The target is the phage tail assembly chaperone protein (TAC) from Methylorubrum.

Target sequence: MKIQKVDAEKIENGAWVGEIPDMGDLRLKTKGLNNAGFRKLQQTLMAAVPRQDRHQGRLPPKVMDEISAKCLLNHALIDWENLEDENGQPIPYSKDQARAFLTDPAYRPFFDACVYAATVVGEEQAAADEADEGNSQTA

Starting binder: SKMRRQLKTLVPAIARKFDAPASAVERLEAIVDAPDFSADDLNQGVPDLIPNADEMSLYFFEQAVRAVTRR

The predicted pose of the binder on its target:
Amino acid sequence: MKIQKVDAEKIENGAWVGEIPDMGDLRLKTKGLNNAGFRKLQQTLMAAVPRQDRHQGRLPPKVMDEISAKCLLNHALIDWENLEDENGQPIPYSKDQARAFLTDPAYRPFFDACVYAATVVGEEQAAADEADEGNSQTA
Amino acid sequence: SKMRRQLKTLVPAIARKFDAPASAVERLEAIVDAPDFSADDLNQGVPDLIPNADEMSLYFFEQAVRAVTRR
Repeated sequence: MKIQKVDAEKIENGAWVGEIPDMGDLRLKTKGLNNAGFRKLQQTLMAAVPRQDRHQGRLPPKVMDEISAKCLLNHALIDWENLEDENGQPIPYSKDQARAFLTDPAYRPFFDACVYAATVVGEEQAAADEADEGNSQTA
Repeated sequence: SKMRRQLKTLVPAIARKFDAPASAVERLEAIVDAPDFSADDLNQGVPDLIPNADEMSLYFFEQAVRAVTRR
């Protein structure tokens, strides 16, 4: 097994992520999912869930969606580029706009894109290498 | 494929977040490389191979996989 590097600076401070699946030229600036602020907020919010709102000790999917949206909003998603409304008009980043996109089920694809970006940030240099496909192409 | 390369980026990223052993990563990557690949098999592989994965981390992995495999 070859040792892989991770960029802890990008995870804690954020970096731009592009080539997001099914998102065209959308670019998201995100911190990594396990940055210090993200982990702390996640733990705090999970601990605050009342027992009566749990199903056999497990978090309901709706509760997980709500916790995730807060963590992404406050400790992961920082900026975006190349996001347009239905009329082709640019949507600039704002925290209010980010909250709307992360909490509305109609925009779940954007939520998933943020999770993807926050998962791979700091890892992207390994994923950009095309040498394996170039060398291993067969008829 | 591009999808398989993106999934193979997600697997080690998630494994680092769970402190998973290298053997778990290799088994998850084998699921991605299978000719009959299924996102369900990958999502089941994480709790099977990383039994201490917490509920929210599994949730985030499932969402990231969904983003890659949606199209």

All structures and outcomes here are computed predictions, not laboratory measurements.

## Mutant 1: L10N

What happens when L10, in the binder's first helix, becomes asparagine?

The swap is a large predicted loss. L10 rests against target Y116, T119 and V120, whereas the mutant cannot be placed on the target with confidence. A polar amide is probably a poor substitute for leucine on this mostly nonpolar patch. The starting design remains the current lead.

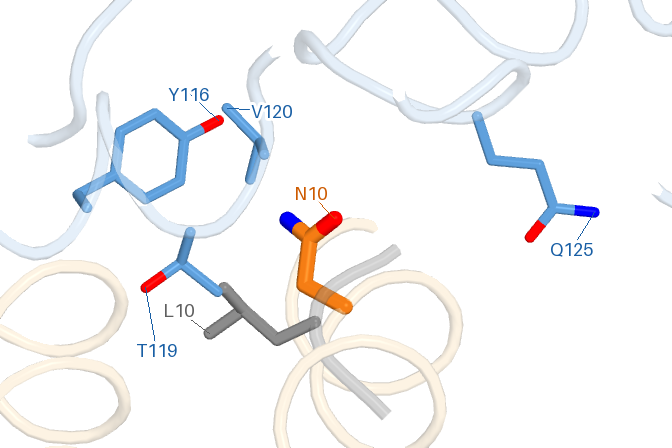
L10N near target Y116, T119 and V120, with the old side chain gray, the new one orange and target residues blue. In every panel, a dashed line is a polar contact in that particular model; only those that persist from model to model count as bonds in the text.

## Mutant 2: Q6R

How does arginine compare with Q6 in the same helix?

Q6R is predicted to weaken binding. Glutamine hydrogen-bonds to the backbone of target E19 and lies against P21, while arginine keeps only the P21 contact. New hydrogen bonds from binder K17 and Y59 apparently do not compensate, and the swap is dropped.

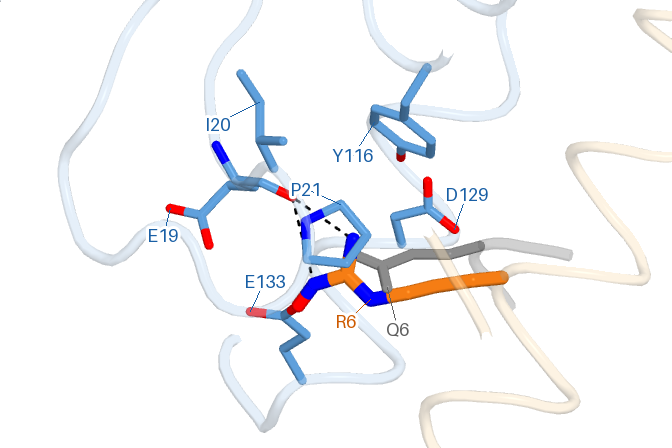
Q6R beside target E19, P21 and Y116.

## Mutant 3: R71K

What does lysine do in place of the binder's last residue, R71?

Predicted binding is about the same. Arginine leans on target D22, which lysine only grazes. Either that contact matters little or the retained positive charge suffices. The lead keeps R71.

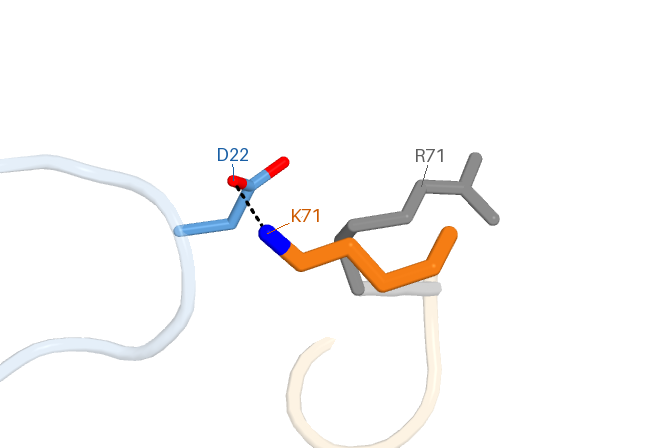
R71K next to target D22.

## Mutant 4: E55D

What follows from shortening E55, in the binder's fourth helix, to aspartate?

The mutant is a poorer predicted binder. Glutamate lies against target R58, L59 and M64 and hydrogen-bonds to the L59 backbone. Aspartate keeps the bond and the charge but loses the packing, though that alone may not account for the result. E55 stays.

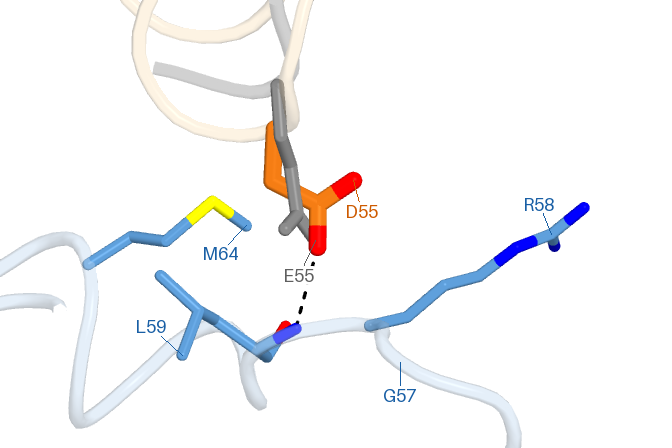
E55D among target R58, L59 and M64.

## Mutant 5: F18H

How does the binder respond to histidine at F18, in its first helix?

F18H is predicted to bind much better, and it becomes the current lead. Neither ring makes a lasting contact with the target. Neighboring binder K17 gains a hydrogen bond to target N34, while a few contacts elsewhere disappear. The effect may be indirect, through how the helix sits, but the contacts do not explain its size.

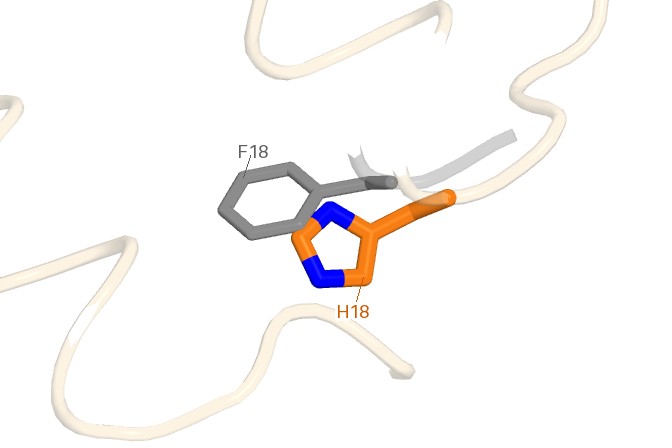
F18H, with no target residue close enough to draw.

## Mutant 6: R66G

What if glycine replaces R66 in the binder's fourth helix?

This is predicted to diminish binding relative to the F18H lead. Arginine forms a salt bridge with target D112, although it also presses against the like-charged target R108. Glycine engages neither. Leaving D112 without this partner probably costs something, and glycine also tends to destabilize helices. The swap is set aside.

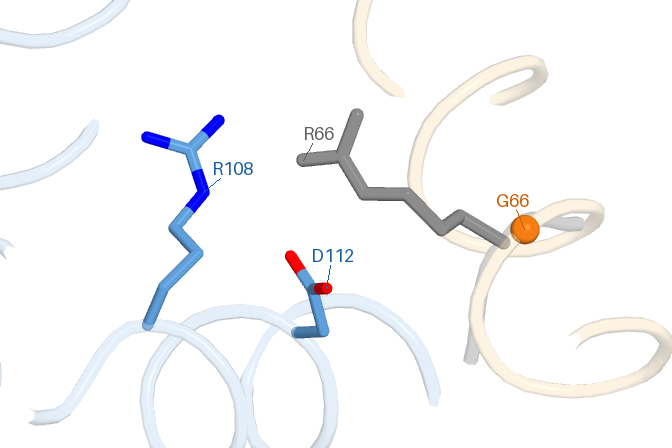
R66G near target R108 and D112.

## Mutant 7: R5K

Is lysine equivalent to R5 in the binder's first helix?

No, R5K is a much poorer predicted binder. In the current lead, arginine forms salt bridges with target E19 and E133, while lysine holds no consistent contact. Arginine's longer reach and broad guanidinium group may let it span carboxylates that lysine cannot, despite their equal charge. R5 is retained.

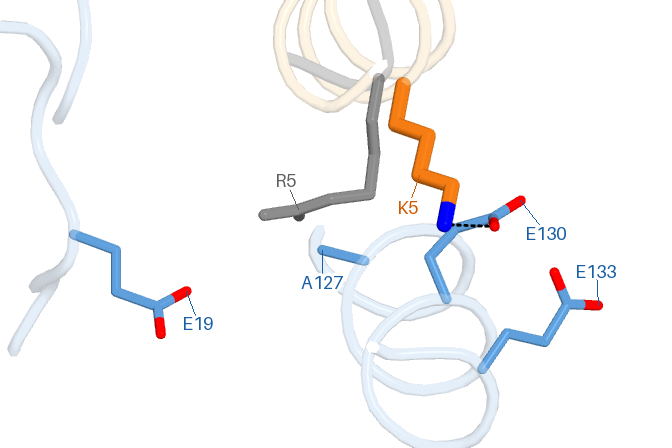
R5K with target E19, E130 and E133.

## Mutant 8: A13M

What does methionine do at A13, on the binder's first helix?

It is predicted to weaken binding greatly. Alanine just brushes target T119 and E123. Methionine packs against E123, but the binder shifts: its Q6 loses target E19 and P21, and its T9 leaves target V120. The larger side chain seems to push the helix out of position, so A13 stays.

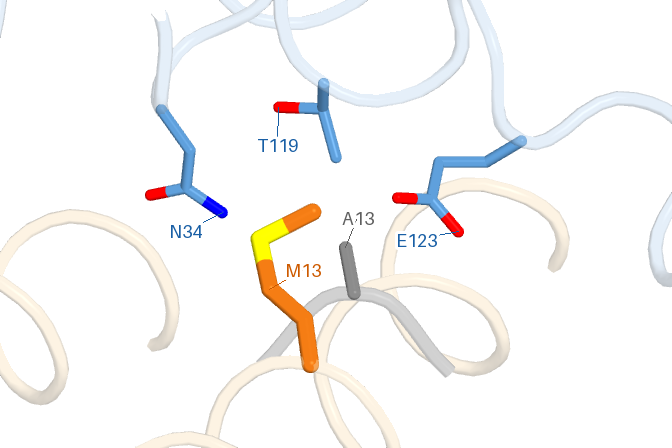
A13M facing target N34, T119 and E123.

## Mutant 9: E55L

How does leucine fare at binder position 55?

E55L is a predicted loss. Leucine still touches target L59 and M64, but gives up the R58 contact and cannot make glutamate's hydrogen bond to the L59 backbone. Nonpolar packing alone does not appear to suit this site, and the lead is unchanged.

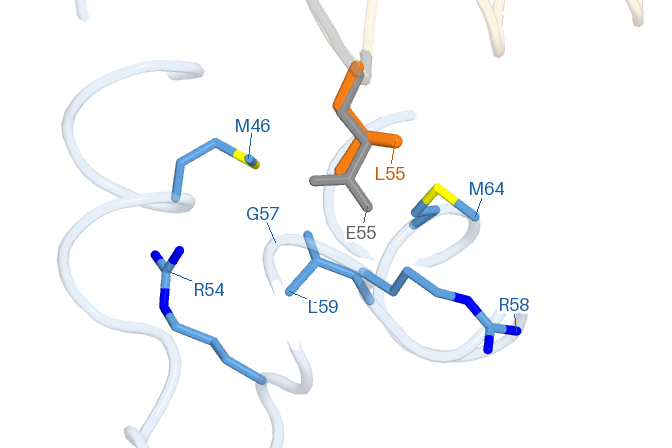
E55L beside target R58, L59 and M64.

## Mutant 10: R66E

What comes of reversing the charge at binder R66?

The mutant is predicted to bind far worse and is discarded. Glutamate loses the salt bridge to target D112 and forms no lasting contact, even with target R108. Placing a negative charge near D112 could explain why the loss exceeds that with glycine.

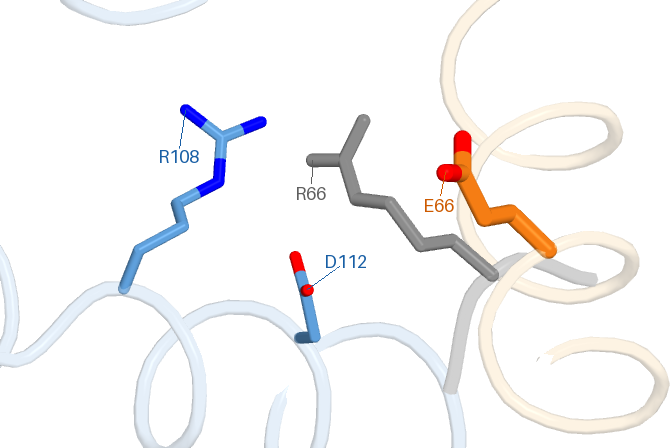
R66E near target R108 and D112.

## Mutant 11: E55S

And what about serine at binder position 55?

Predicted binding hardly changes, so the lead keeps E55. Serine only skims target M64, giving up both the packing and the backbone hydrogen bond. Glutamate's contacts are therefore apparently dispensable, and their loss cannot by itself explain the aspartate and leucine results.

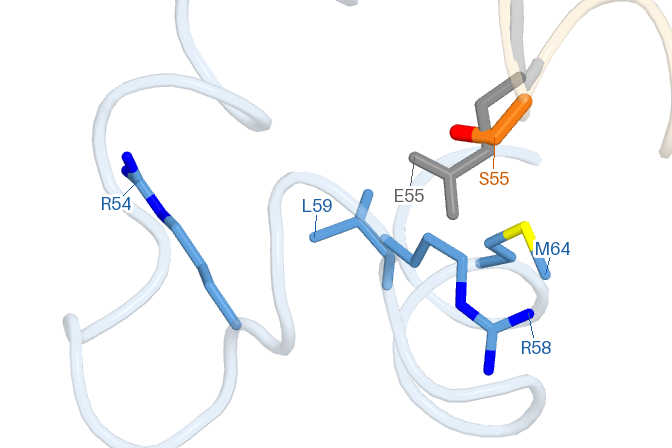
E55S with target R58, L59 and M64.

## Mutant 12: Q63R

What happens when Q63, in the binder's fourth helix, becomes arginine?

Q63R is predicted to strengthen binding and joins F18H in the current lead. Glutamine touches target F111 and V115. Arginine keeps both and also reaches D112, where its positive charge probably outweighs the nearness of target R108. Meanwhile, binder R66 loses its salt bridge to D112 and its close approach to R108.

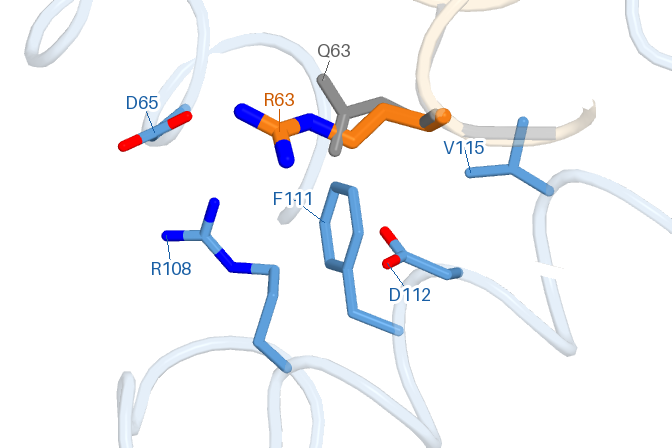
Q63R among target R108, F111, D112 and V115.

## Mutant 13: R27E

What is the effect of a charge reversal at R27, in the binder's second helix?

There is essentially no predicted change. Neither side chain holds a contact with the target, which likely explains the tolerance. Binder R70 picks up a salt bridge to target D22 without evident benefit, and the swap is not kept.

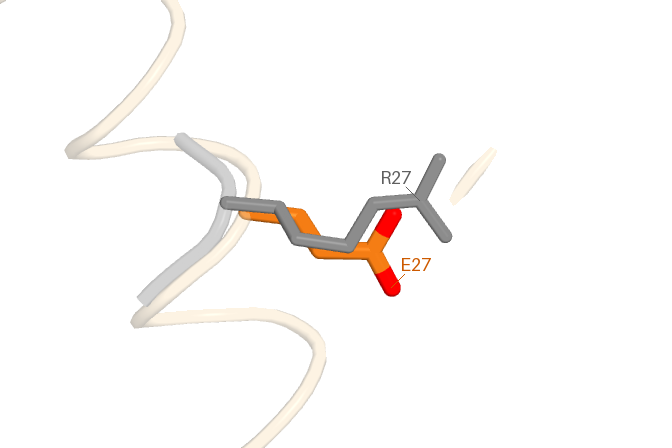
R27E, with no target residue near enough to show.

## Mutant 14: R66A

With R63 in place, how does alanine do at binder position 66?

R66A is a predicted gain and is carried into the current lead. R66 now merely rests against target D112, and alanine scarcely reaches it. Unlike glycine and glutamate, alanine is tried after R63 has arrived beside D112, so there is no salt bridge at 66 left to lose. It may relieve crowding of positive charges while favoring the helix, though the different backgrounds prevent a direct comparison.

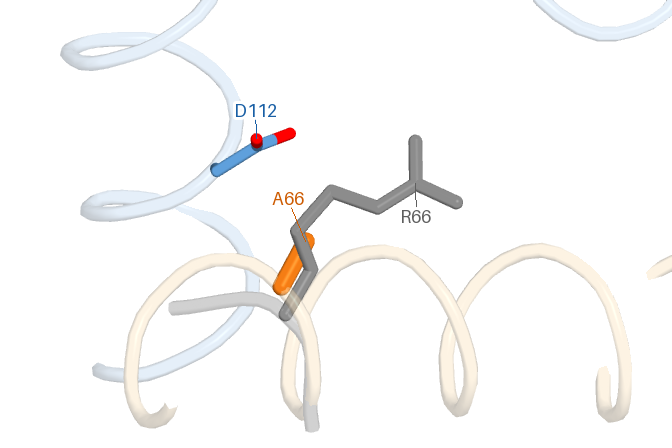
R66A next to target D112.

## Mutant 15: R70Y

What does tyrosine do at R70, in the binder's terminal loop?

The mutant is predicted to bind worse, so R70 remains. Arginine lies against target P109, whereas tyrosine leaves it and makes only slight contact with D22. Binder K17 also loses its hold on target N34. A long, flexible cation may suit this acidic neighborhood better than a rigid ring.

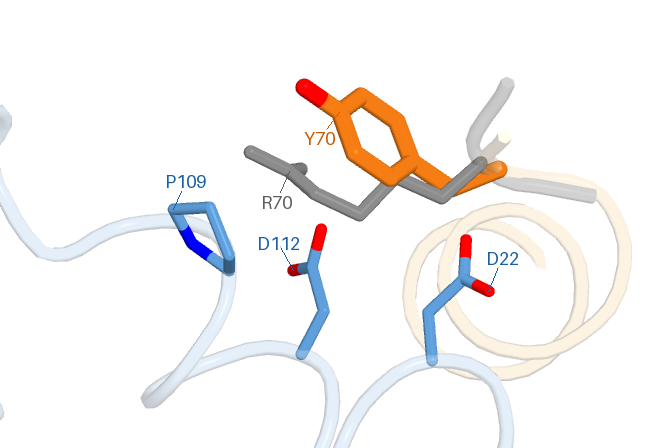
R70Y near target D22, P109 and D112.

## Mutant 16: F60D

What if aspartate replaces F60 in the binder's fourth helix?

F60D is predicted to diminish binding sharply and is dropped. Phenylalanine nestles among target L33, F38, S68 and V115, but with aspartate no reliable binding position emerges. Burying a small, charged group in this largely hydrophobic site would probably be costly.

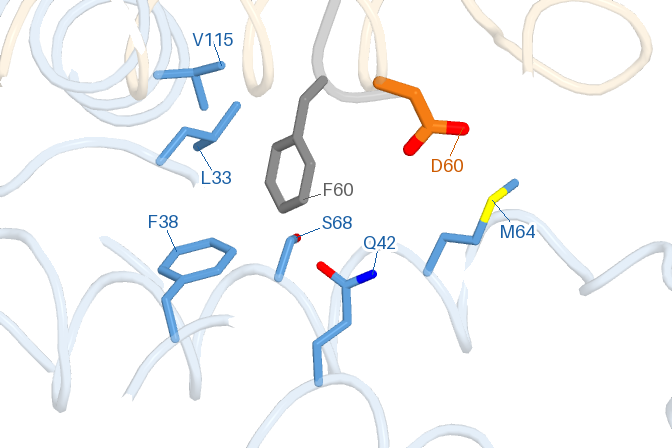
F60D, overlaid on the lead's pose, with target L33, F38, S68 and V115.

## The final design

The best design combines F18H, Q63R and R66A. It has a confidently modelled interface and is predicted to bind far better than the starting design.

Final binder: SKMRRQLKTLVPAIARKHDAPASAVERLEAIVDAPDFSADDLNQGVPDLIPNADEMSLYFFERAVAAVTRR

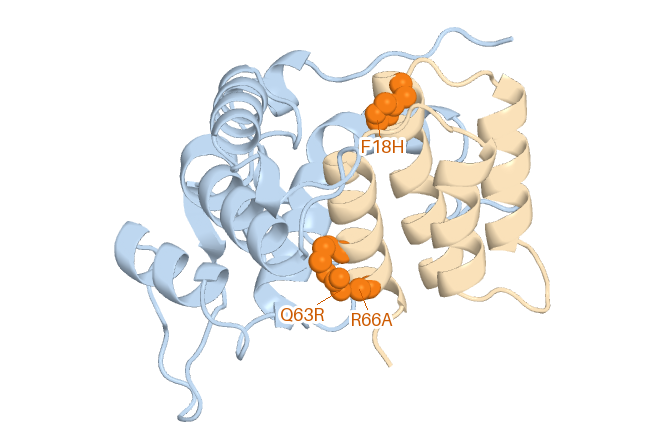
The final complex, with the target pale blue, the binder pale orange and side chains that differ from the start as orange spheres.

## What this target wants

The predictions favor hydrophobic anchors on the binder's first and fourth helices: L10 against target Y116 and T119, and F60 against target L33, F38 and V115. Binder M56 and Y59 extend the packing around target M64, although neither is varied here.

Around these anchors, the predictions favor glutamine at binder position 6 for the target E19 backbone, a small residue at 13, and arginine at 63 for target D112, paired with alanine at 66. Arginine is also preferred at 5 and 70, though R5 shows no lasting contact in the final model. Histidine at 18 is favored for reasons that remain unclear. Position 55 accepts glutamate or serine, and 27 and 71 tolerate the swaps tried.

The models argue against polar or charged replacements for the anchors, bulk at 13, aspartate or leucine at 55, and a negative charge facing target D112.